Q: The target is 3-dehydroquinate dehydratase from Bacteroidota, with this sequence: MNVFIINGVNLGQLGTREVDIYGHLSFDEYLRDLVNQYPDVNIDYLQEDDEGELAQAIAEARDYAGIILNPGAFTHTSVAVADAIRTTPCPVVEVHLSNIFGREPYRLRNMVSSYCIGSICGLGLDGYRLALEHILKKCSTR

The starting minibinder is: MKRGEGLRFTEEDREKMREAMEKKGVYHVSFLLELPDGARIRILNSVQERDGKVVVNLNAFMRNPNEKILRELEEFVKELKEIVEE

Computed backbone of the complex, before any changes:
Amino acid sequence: MNVFIINGVNLGQLGTREVDIYGHLSFDEYLRDLVNQYPDVNIDYLQEDDEGELAQAIAEARDYAGIILNPGAFTHTSVAVADAIRTTPCPVVEVHLSNIFGREPYRLRNMVSSYCIGSICGLGLDGYRLALEHILKKCSTR
Amino acid sequence: MKRGEGLRFTEEDREKMREAMEKKGVYHVSFLLELPDGARIRILNSVQERDGKVVVNLNAFMRNPNEKILRELEEFVKELKEIVEE
Repeated sequence: MNVFIINGVNLGQLGTREVDIYGHLSFDEYLRDLVNQYPDVNIDYLQEDDEGELAQAIAEARDYAGIILNPGAFTHTSVAVADAIRTTPCPVVEVHLSNIFGREPYRLRNMVSSYCIGSICGLGLDGYRLALEHILKKCSTR
Repeated sequence: MKRGEGLRFTEEDREKMREAMEKKGVYHVSFLLELPDGARIRILNSVQERDGKVVVNLNAFMRNPNEKILRELEEFVKELKEIVEE
């Protein structure tokens, strides 16, 4: 079973020594631990800072049980990312490390969330594992 | 995240891949090559060690492939094989 984790802009620096808002693990360390926790799952990973290439990677994705997407700042600004989520045949679970609903009442055109099968916000890096658990449960039908 | 450099592993990539294969780790690396005529390929690659075995994942997405893109993919697979067999 294949799952695709995609991190958008400025997410390649998660967990650097200077910023520890995501616990004590870098994203690379977290990803290694996540892969080791799920030995029967093949996890592909992409960090992409360019809006067009992020959208293309989502739209091109094939044969994944799910995409776990943290779009970063593109959540509120990118029609291209939203359109890519509409185009991909893969179900998309959106992840945000912080609670974006607690601080942003006006709810801009969050077009990204509308096309995802669900969103996980405010649970830190554990949001990726929770998204993965949902995808696994969805694929486990008998 | 390797853009515009062709589909080649750096020495740093090779070292991290060796570490992953020897030490219950994983190393993910991705490549994007786009040619002036619009032919392009994206590769998602990982190597890991699991229960004493080497596990390699390779996923390639092509748009408008031509002979040059296909040859680049062939050379990539040859290089990957060499690294895994070291």

A: All structures and binding outcomes here are predicted by modelling, not measured.

Q: The first step is His28Phe + Glu34His, in the binder's first strand. His28 lies against the target's Leu31, Asp44 and Tyr45 and hydrogen-bonds to Ile43's backbone, while Glu34 sits near the target's Glu53. What happens?

A: Predicted binding is improved, and this becomes the parent sequence. Phe28 loses the hydrogen bond but fits against Val35 and Ile43 as well as the earlier neighbours. His34 hydrogen-bonds to Glu53. Better hydrophobic packing and relief of charge repulsion could both contribute.

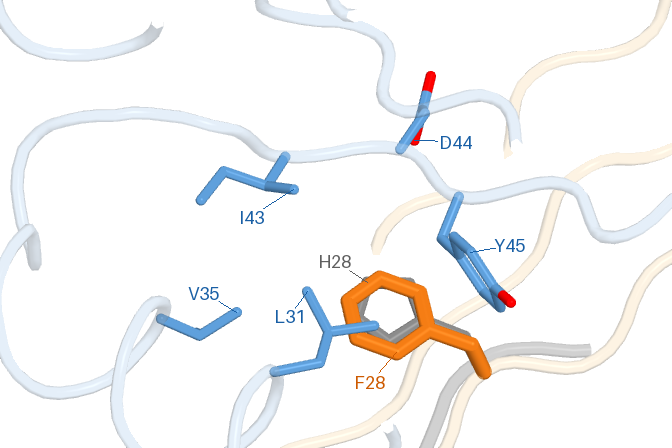
His28Phe beside the target's Leu31, Val35, Ile43, Asp44 and Tyr45, with the old side chain gray, the new one orange and target residues blue. These views use one predicted model apiece and draw its polar contacts as dashes; only those that persist from model to model count as bonds in the text.

Q: What about Lys24Thr + Arg63Thr? The backbone of loop residue Lys24 hydrogen-bonds to the target's Asn36, and Arg63, in the third strand, forms a salt bridge with its Glu60.

A: This ranks worse. Thr24 keeps the backbone bond and meets the target's Arg32, but Thr63 only grazes Gln56. Losing the salt bridge may be part of the cost.

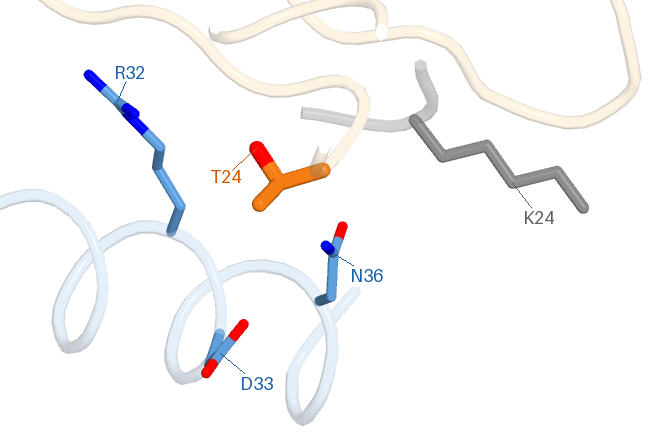
Lys24Thr near the target's Arg32, Asp33 and Asn36.

Q: Arg40Lys + Arg50Tyr changes the second strand. Arg40 pairs with the target's Glu53 and Glu60 and hydrogen-bonds to Gln56; Arg50 rests on its Pro39 and bonds to that backbone.

A: The pair comes out behind in the prediction. Lys40 preserves the salt bridges and hydrogen bond, while Tyr50 shifts to the target's Asp40, Val41 and Asn42. Leaving Pro39 is a plausible cause, though the edits aren't separated.

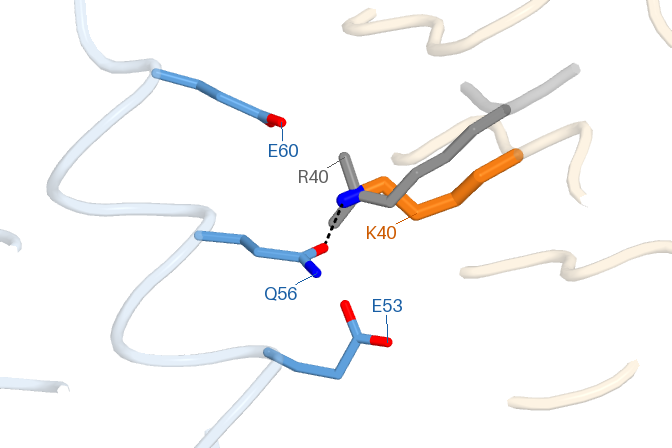
Arg40Lys with the target's Glu53, Gln56 and Glu60.

Q: And Val26His + Phe28Arg + Arg42Asn + Asn59Thr, across the binder's strands? Val26 contacts the target's Arg32 and Val35, Phe28 covers the Leu31 patch, Arg42 pairs with Glu48 and Glu53, and Asn59 hydrogen-bonds to Asp44 and Tyr64.

A: It ranks far worse, and the model cannot place the binder reliably. Putting polar groups on a hydrophobic patch while removing salt bridges probably disrupts too much.

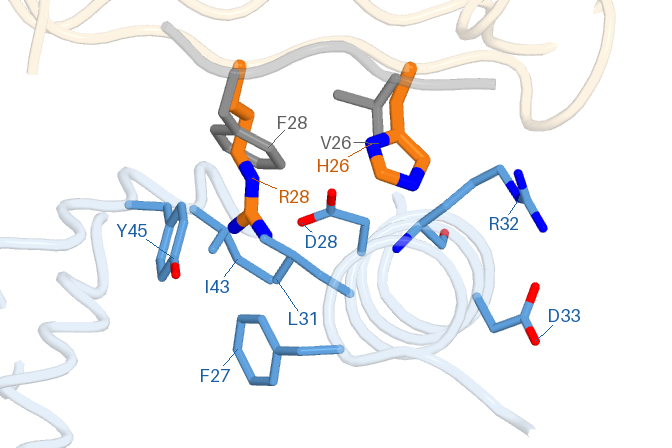
Phe28Arg and Val26His, overlaid on the parent's pose, near the target's Leu31, Arg32, Ile43 and Tyr45.

Q: How does Met1Tyr + Gly25Tyr + His34Tyr + Asn57Trp fare? Loop residues Met1 and Gly25 brush the target around Gln47 and Arg32, respectively. His34 bonds to its Glu53, and third-strand Asn57 skims Asn42 through Asp44.

A: Predicted binding is greatly reduced. Tyr1 reaches the target's Tyr45 and Gln47, Tyr25 meets Arg32 and Trp57 meets Asn42, while Tyr34 loses the Glu53 bond. The bulky rings may disturb the fit despite adding contacts.

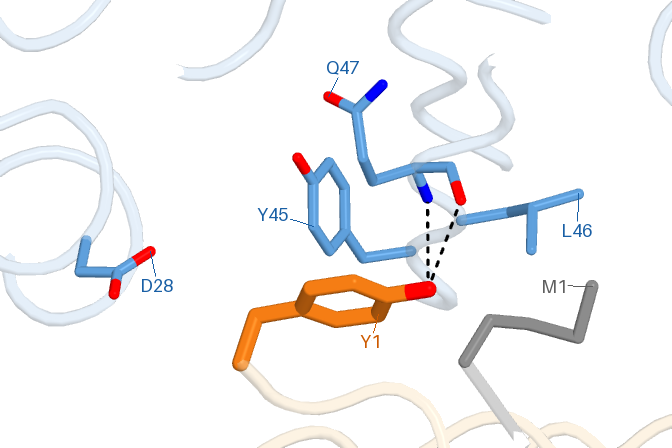
Met1Tyr near the target's Tyr45, Leu46 and Gln47, with the old binder overlaid on the new pose.

Q: Next is Val56Thr + Asn57Arg + Asn59Arg + Phe76Tyr. In the third strand, Asn57 lightly contacts the target and Asn59 bonds to its Asp44 and Tyr64. Neighbouring Val56 and second-helix Phe76 make no lasting contact.

A: This comes out ahead in the prediction and becomes the parent sequence. Arg57 lies along the target's Asn42 and forms a salt bridge with Asp44. Arg59 leans on Tyr64, hydrogen-bonding to it and to Arg62's backbone. Long, positive side chains seem suited to this polar surface, although no edit is isolated.

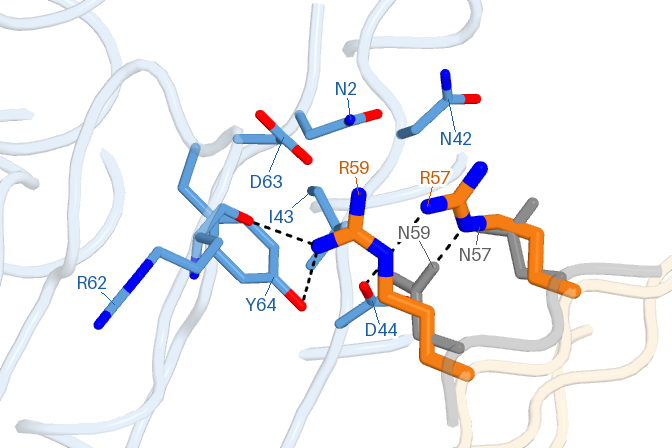
Asn59Arg and Asn57Arg with the target's Asn42, Asp44, Arg62 and Tyr64.

Q: What of Leu32Ile + Arg40Glu + Arg42Lys + Arg50Met? First-strand Leu32 touches the target's Glu53. Arg40 pairs with Glu53 and Glu60, Arg42 with Glu48 and Glu53, and Arg50 holds Pro39.

A: The variant falls far behind in the prediction. Ile32 keeps its contact, but Glu40 brings negative charge beside Glu53, Lys42 pairs only with Glu53, and Met50 moves to the target's Asn42. A poorer charge match with the acidic patch probably contributes.

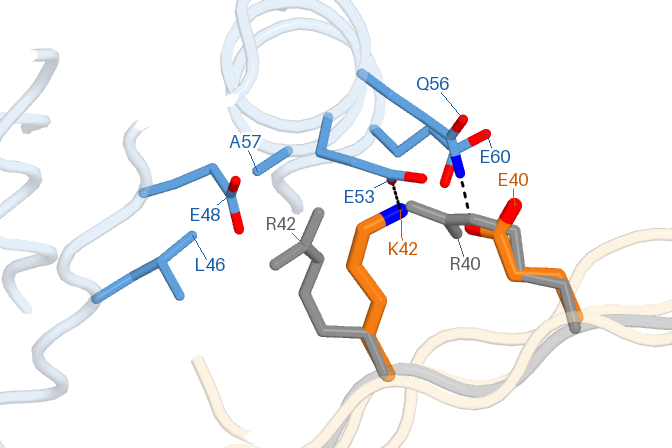
Arg42Lys and Arg40Glu facing the target's Glu48, Glu53, Gln56 and Glu60.

Q: Consider Leu32Asn + Gln48Trp + Arg59Glu + Arg63Leu. Leu32 touches the target's Glu53 and Arg59 holds its Tyr64 and Arg62. Second-strand Gln48 grazes Val35, and Arg63 grazes Gln56 and Glu60.

A: It ranks much worse, and the binder docks differently. Glu59 pairs with the target's Arg32, Asn32 bonds to Asn42, Trp48 brushes Asp28, and Leu63 has no stable partner. The charge reversal at 59 may help displace the original arrangement.

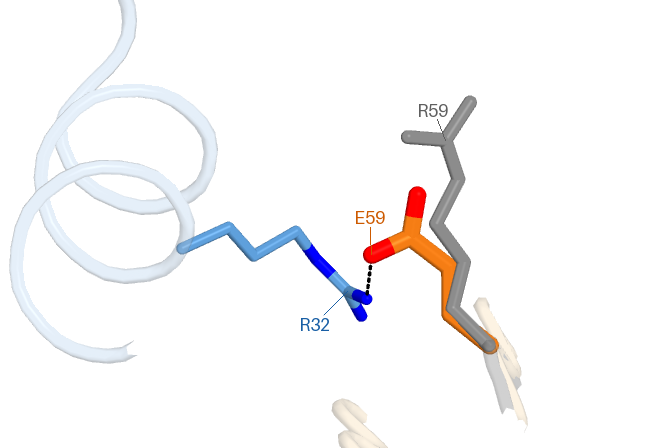
Arg59Glu and the target's Arg32, with the old binder overlaid on the new pose.

Q: And Val26Glu + Phe28Ile? These first-strand neighbours cover the target's Arg32 and Val35, and its patch from Leu31 across to Tyr45.

A: Predicted binding is sharply reduced. Glu26 touches only Val35, forming no salt bridge with Arg32, and Ile28 retains only Leu31 and Tyr45. Both seem to cover this surface less well.

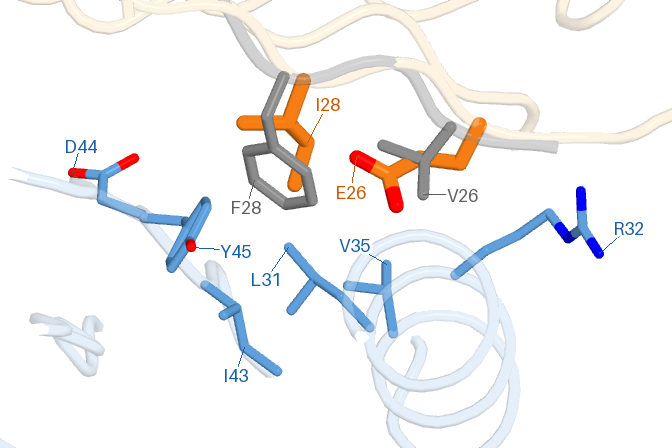
Phe28Ile and Val26Glu with the target's Leu31, Arg32, Val35 and Tyr45.

Q: What does Val26Leu + Arg63Ser do? Val26 sits against the target's Arg32 and Val35, while Arg63 is only loosely near its Gln56 and Glu60.

A: It ranks far worse. Leu26 keeps the same partners and Ser63 still skims Gln56, so the contacts don't explain so large a drop.

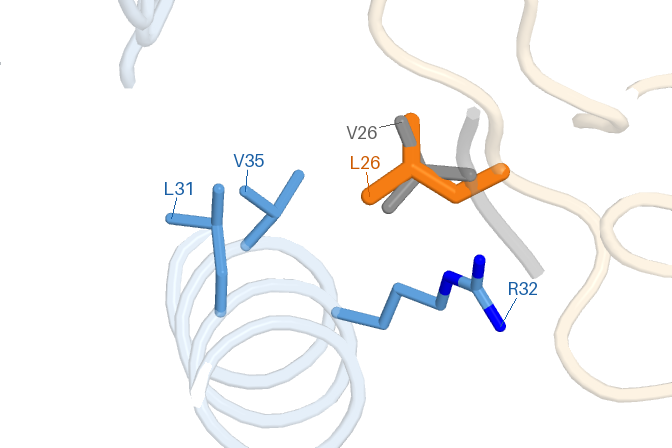
Val26Leu beside the target's Leu31, Arg32 and Val35.

Q: How about Lys24Ser + Phe28Asp + Arg40Gln + Arg50Ser? The old residues engage, in order, the target's Asn36, its Leu31 patch, Glu53 with Glu60, and Pro39.

A: This comes out far behind in the prediction, with no dependable docking arrangement. Asp28 would put a charge against hydrophobic residues and near the target's Asp44, while Gln40 cannot form salt bridges. Both are plausible penalties.

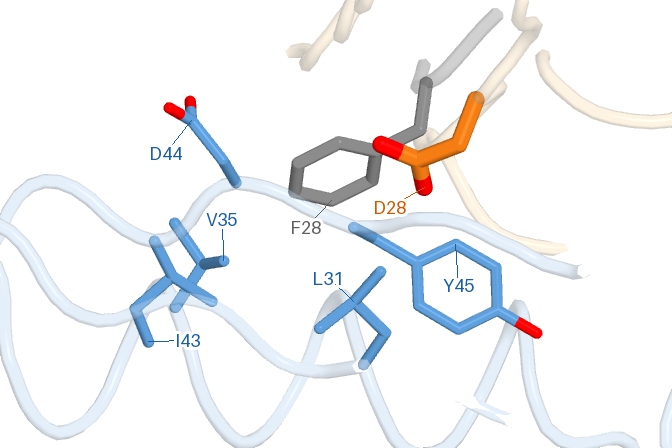
Phe28Asp with the target's Leu31, Val35, Ile43, Asp44 and Tyr45.

Q: Take Arg3Asp + Val26Ile + His34Phe + Arg50Asp. Loop residue Arg3 pairs with the target's Glu48, Val26 meets Arg32 and Val35, His34 now just brushes Glu53, and Arg50 holds Pro39.

A: Predicted binding is greatly reduced. Ile26 keeps its partners, but Asp3, Phe34 and Asp50 make no persistent contact. Swapping arginines for aspartates against an acidic surface is a likely contributor.

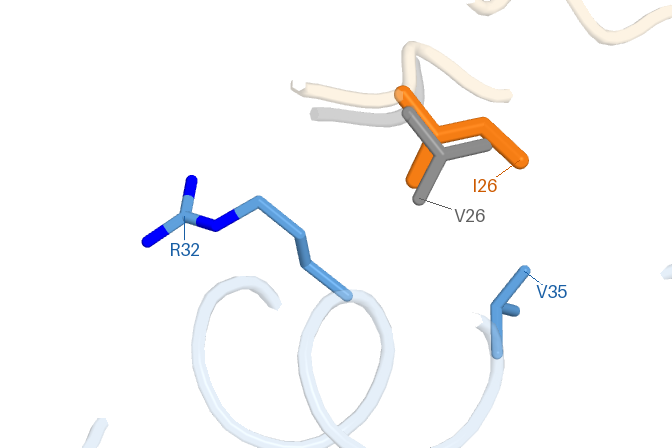
Val26Ile beside the target's Arg32 and Val35.

Q: What about Phe28Ala alone? The ring spans the target's Leu31, Val35, Ile43, Asp44 and Tyr45.

A: It ranks far worse. Ala28 reaches only Tyr45. This isolates the position and suggests that a large ring bridging the target's helix and strand is central to the interface.

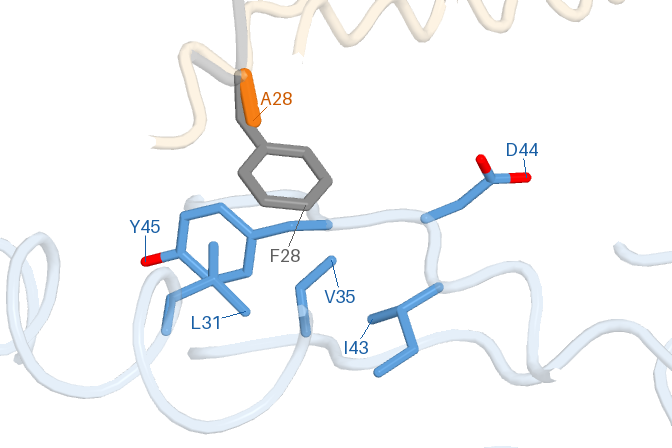
Phe28Ala with the target's Leu31, Val35, Ile43, Asp44 and Tyr45.

Q: And Met21Lys? Met21 is in the binder's first helix, with no regular target contact.

A: Predicted binding is improved, making this the parent sequence. Lys21 also stays clear of the target, so contacts offer no explanation. Extra positive charge might help from a distance, but that is speculation.

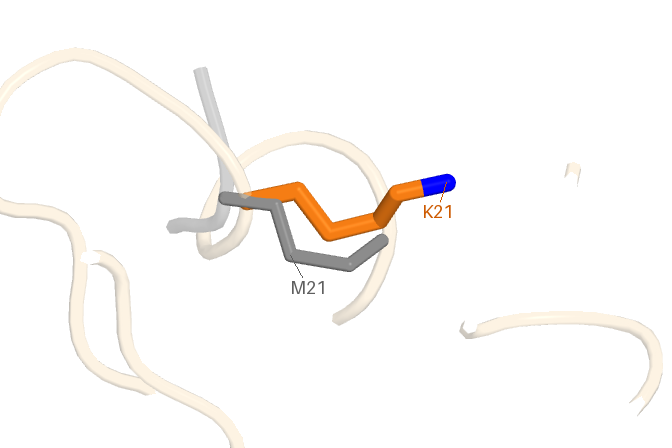
Met21Lys, with no target residue close enough to draw.

Q: What happens with Lys24Tyr? This loop lysine bonds to the target's Asn36 through its own backbone.

A: The edit comes out behind in the prediction. Tyr24 keeps that bond and also nestles against Asn36, so the contacts leave the decline unexplained. Like the earlier threonine, it removes a positive charge, which may matter.

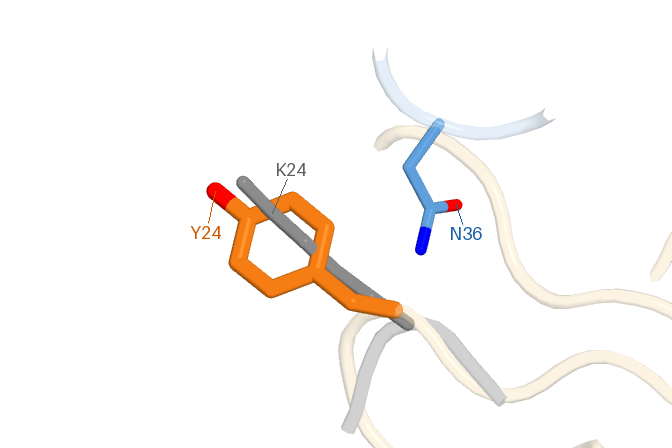
Lys24Tyr beside the target's Asn36.

Q: And Val26Phe, where the first-strand valine meets the target's Arg32 and Val35?

A: It ranks worse. Phe26 adds the target's Leu31, but the binder's Phe28 loses Val35, Ile43 and Asp44. The new ring apparently crowds its neighbour.

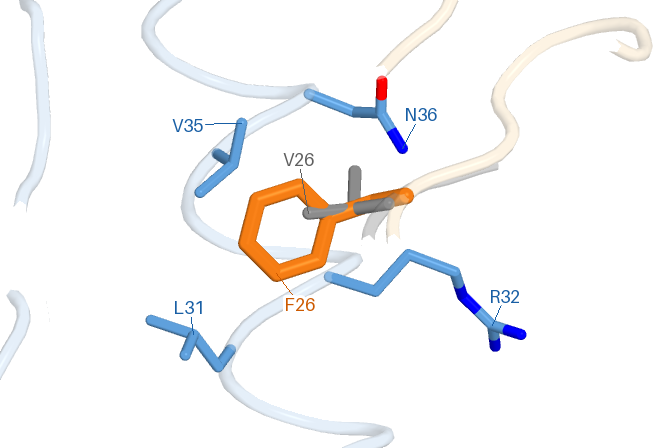
Val26Phe near the target's Leu31, Arg32, Val35 and Asn36.

Q: What about Arg50Leu? This second-strand arginine rests on the target's Pro39 and hydrogen-bonds to its backbone.

A: Predicted binding is sharply reduced, and the binder's placement becomes uncertain. Leucine's side chain cannot donate that bond. The tyrosine, methionine and aspartate variants also leave Pro39, suggesting that arginine's reach and polar tip both matter.

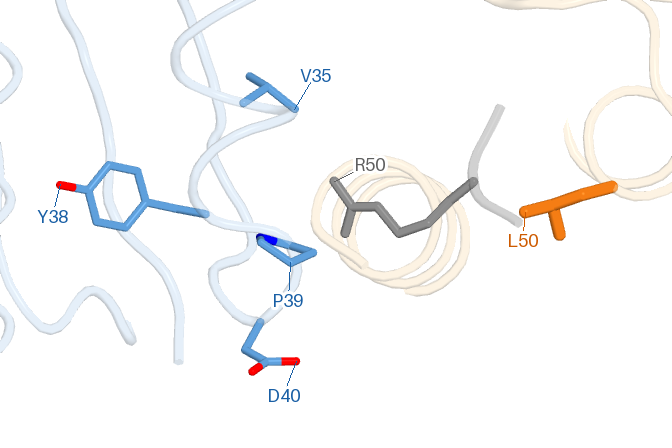
Arg50Leu, overlaid on the parent's pose, near the target's Val35, Tyr38, Pro39 and Asp40.

Q: Which design is best overall?

A: The one carrying Met21Lys + His28Phe + Glu34His + Val56Thr + Asn57Arg + Asn59Arg + Phe76Tyr. It ranks far better than the start, with a confidently predicted interface: MKRGEGLRFTEEDREKMREAKEKKGVYFVSFLLHLPDGARIRILNSVQERDGKVVTRLRAFMRNPNEKILRELEEYVKELKEIVEE

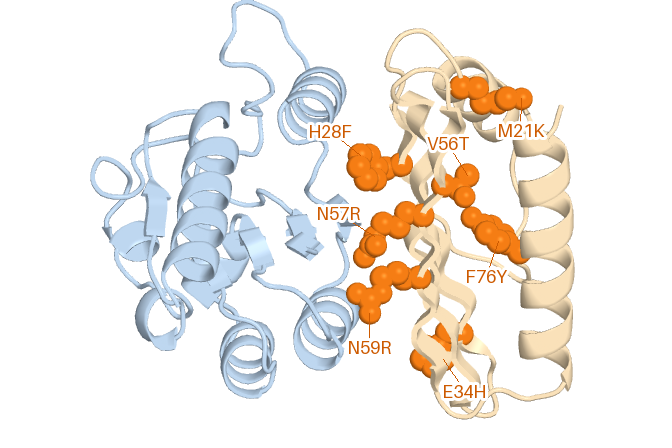
The final complex, target pale blue and binder pale orange, with side chains that differ from the start as orange spheres.

Q: What does this target want from a binder?

A: The predictions favor a phenylalanine at binder position 28, covering the target's Leu31, Val35, Ile43 and Tyr45, with a compact valine beside it at 26. They also favor arginine at 50, bonded to the target's Pro39 backbone. Single edits support each of these, along with lysines at 21 and 24.

Around that core, they favor binder arginines at 3, 40 and 42 facing the target's Glu48, Glu53 and Glu60, at 57 facing Asp44, and at 59 reaching Asp63 and Tyr64, though this evidence comes from combined edits. They disfavor shrinking or charging position 28, enlarging 26, and placing acidic side chains opposite the target's carboxylates.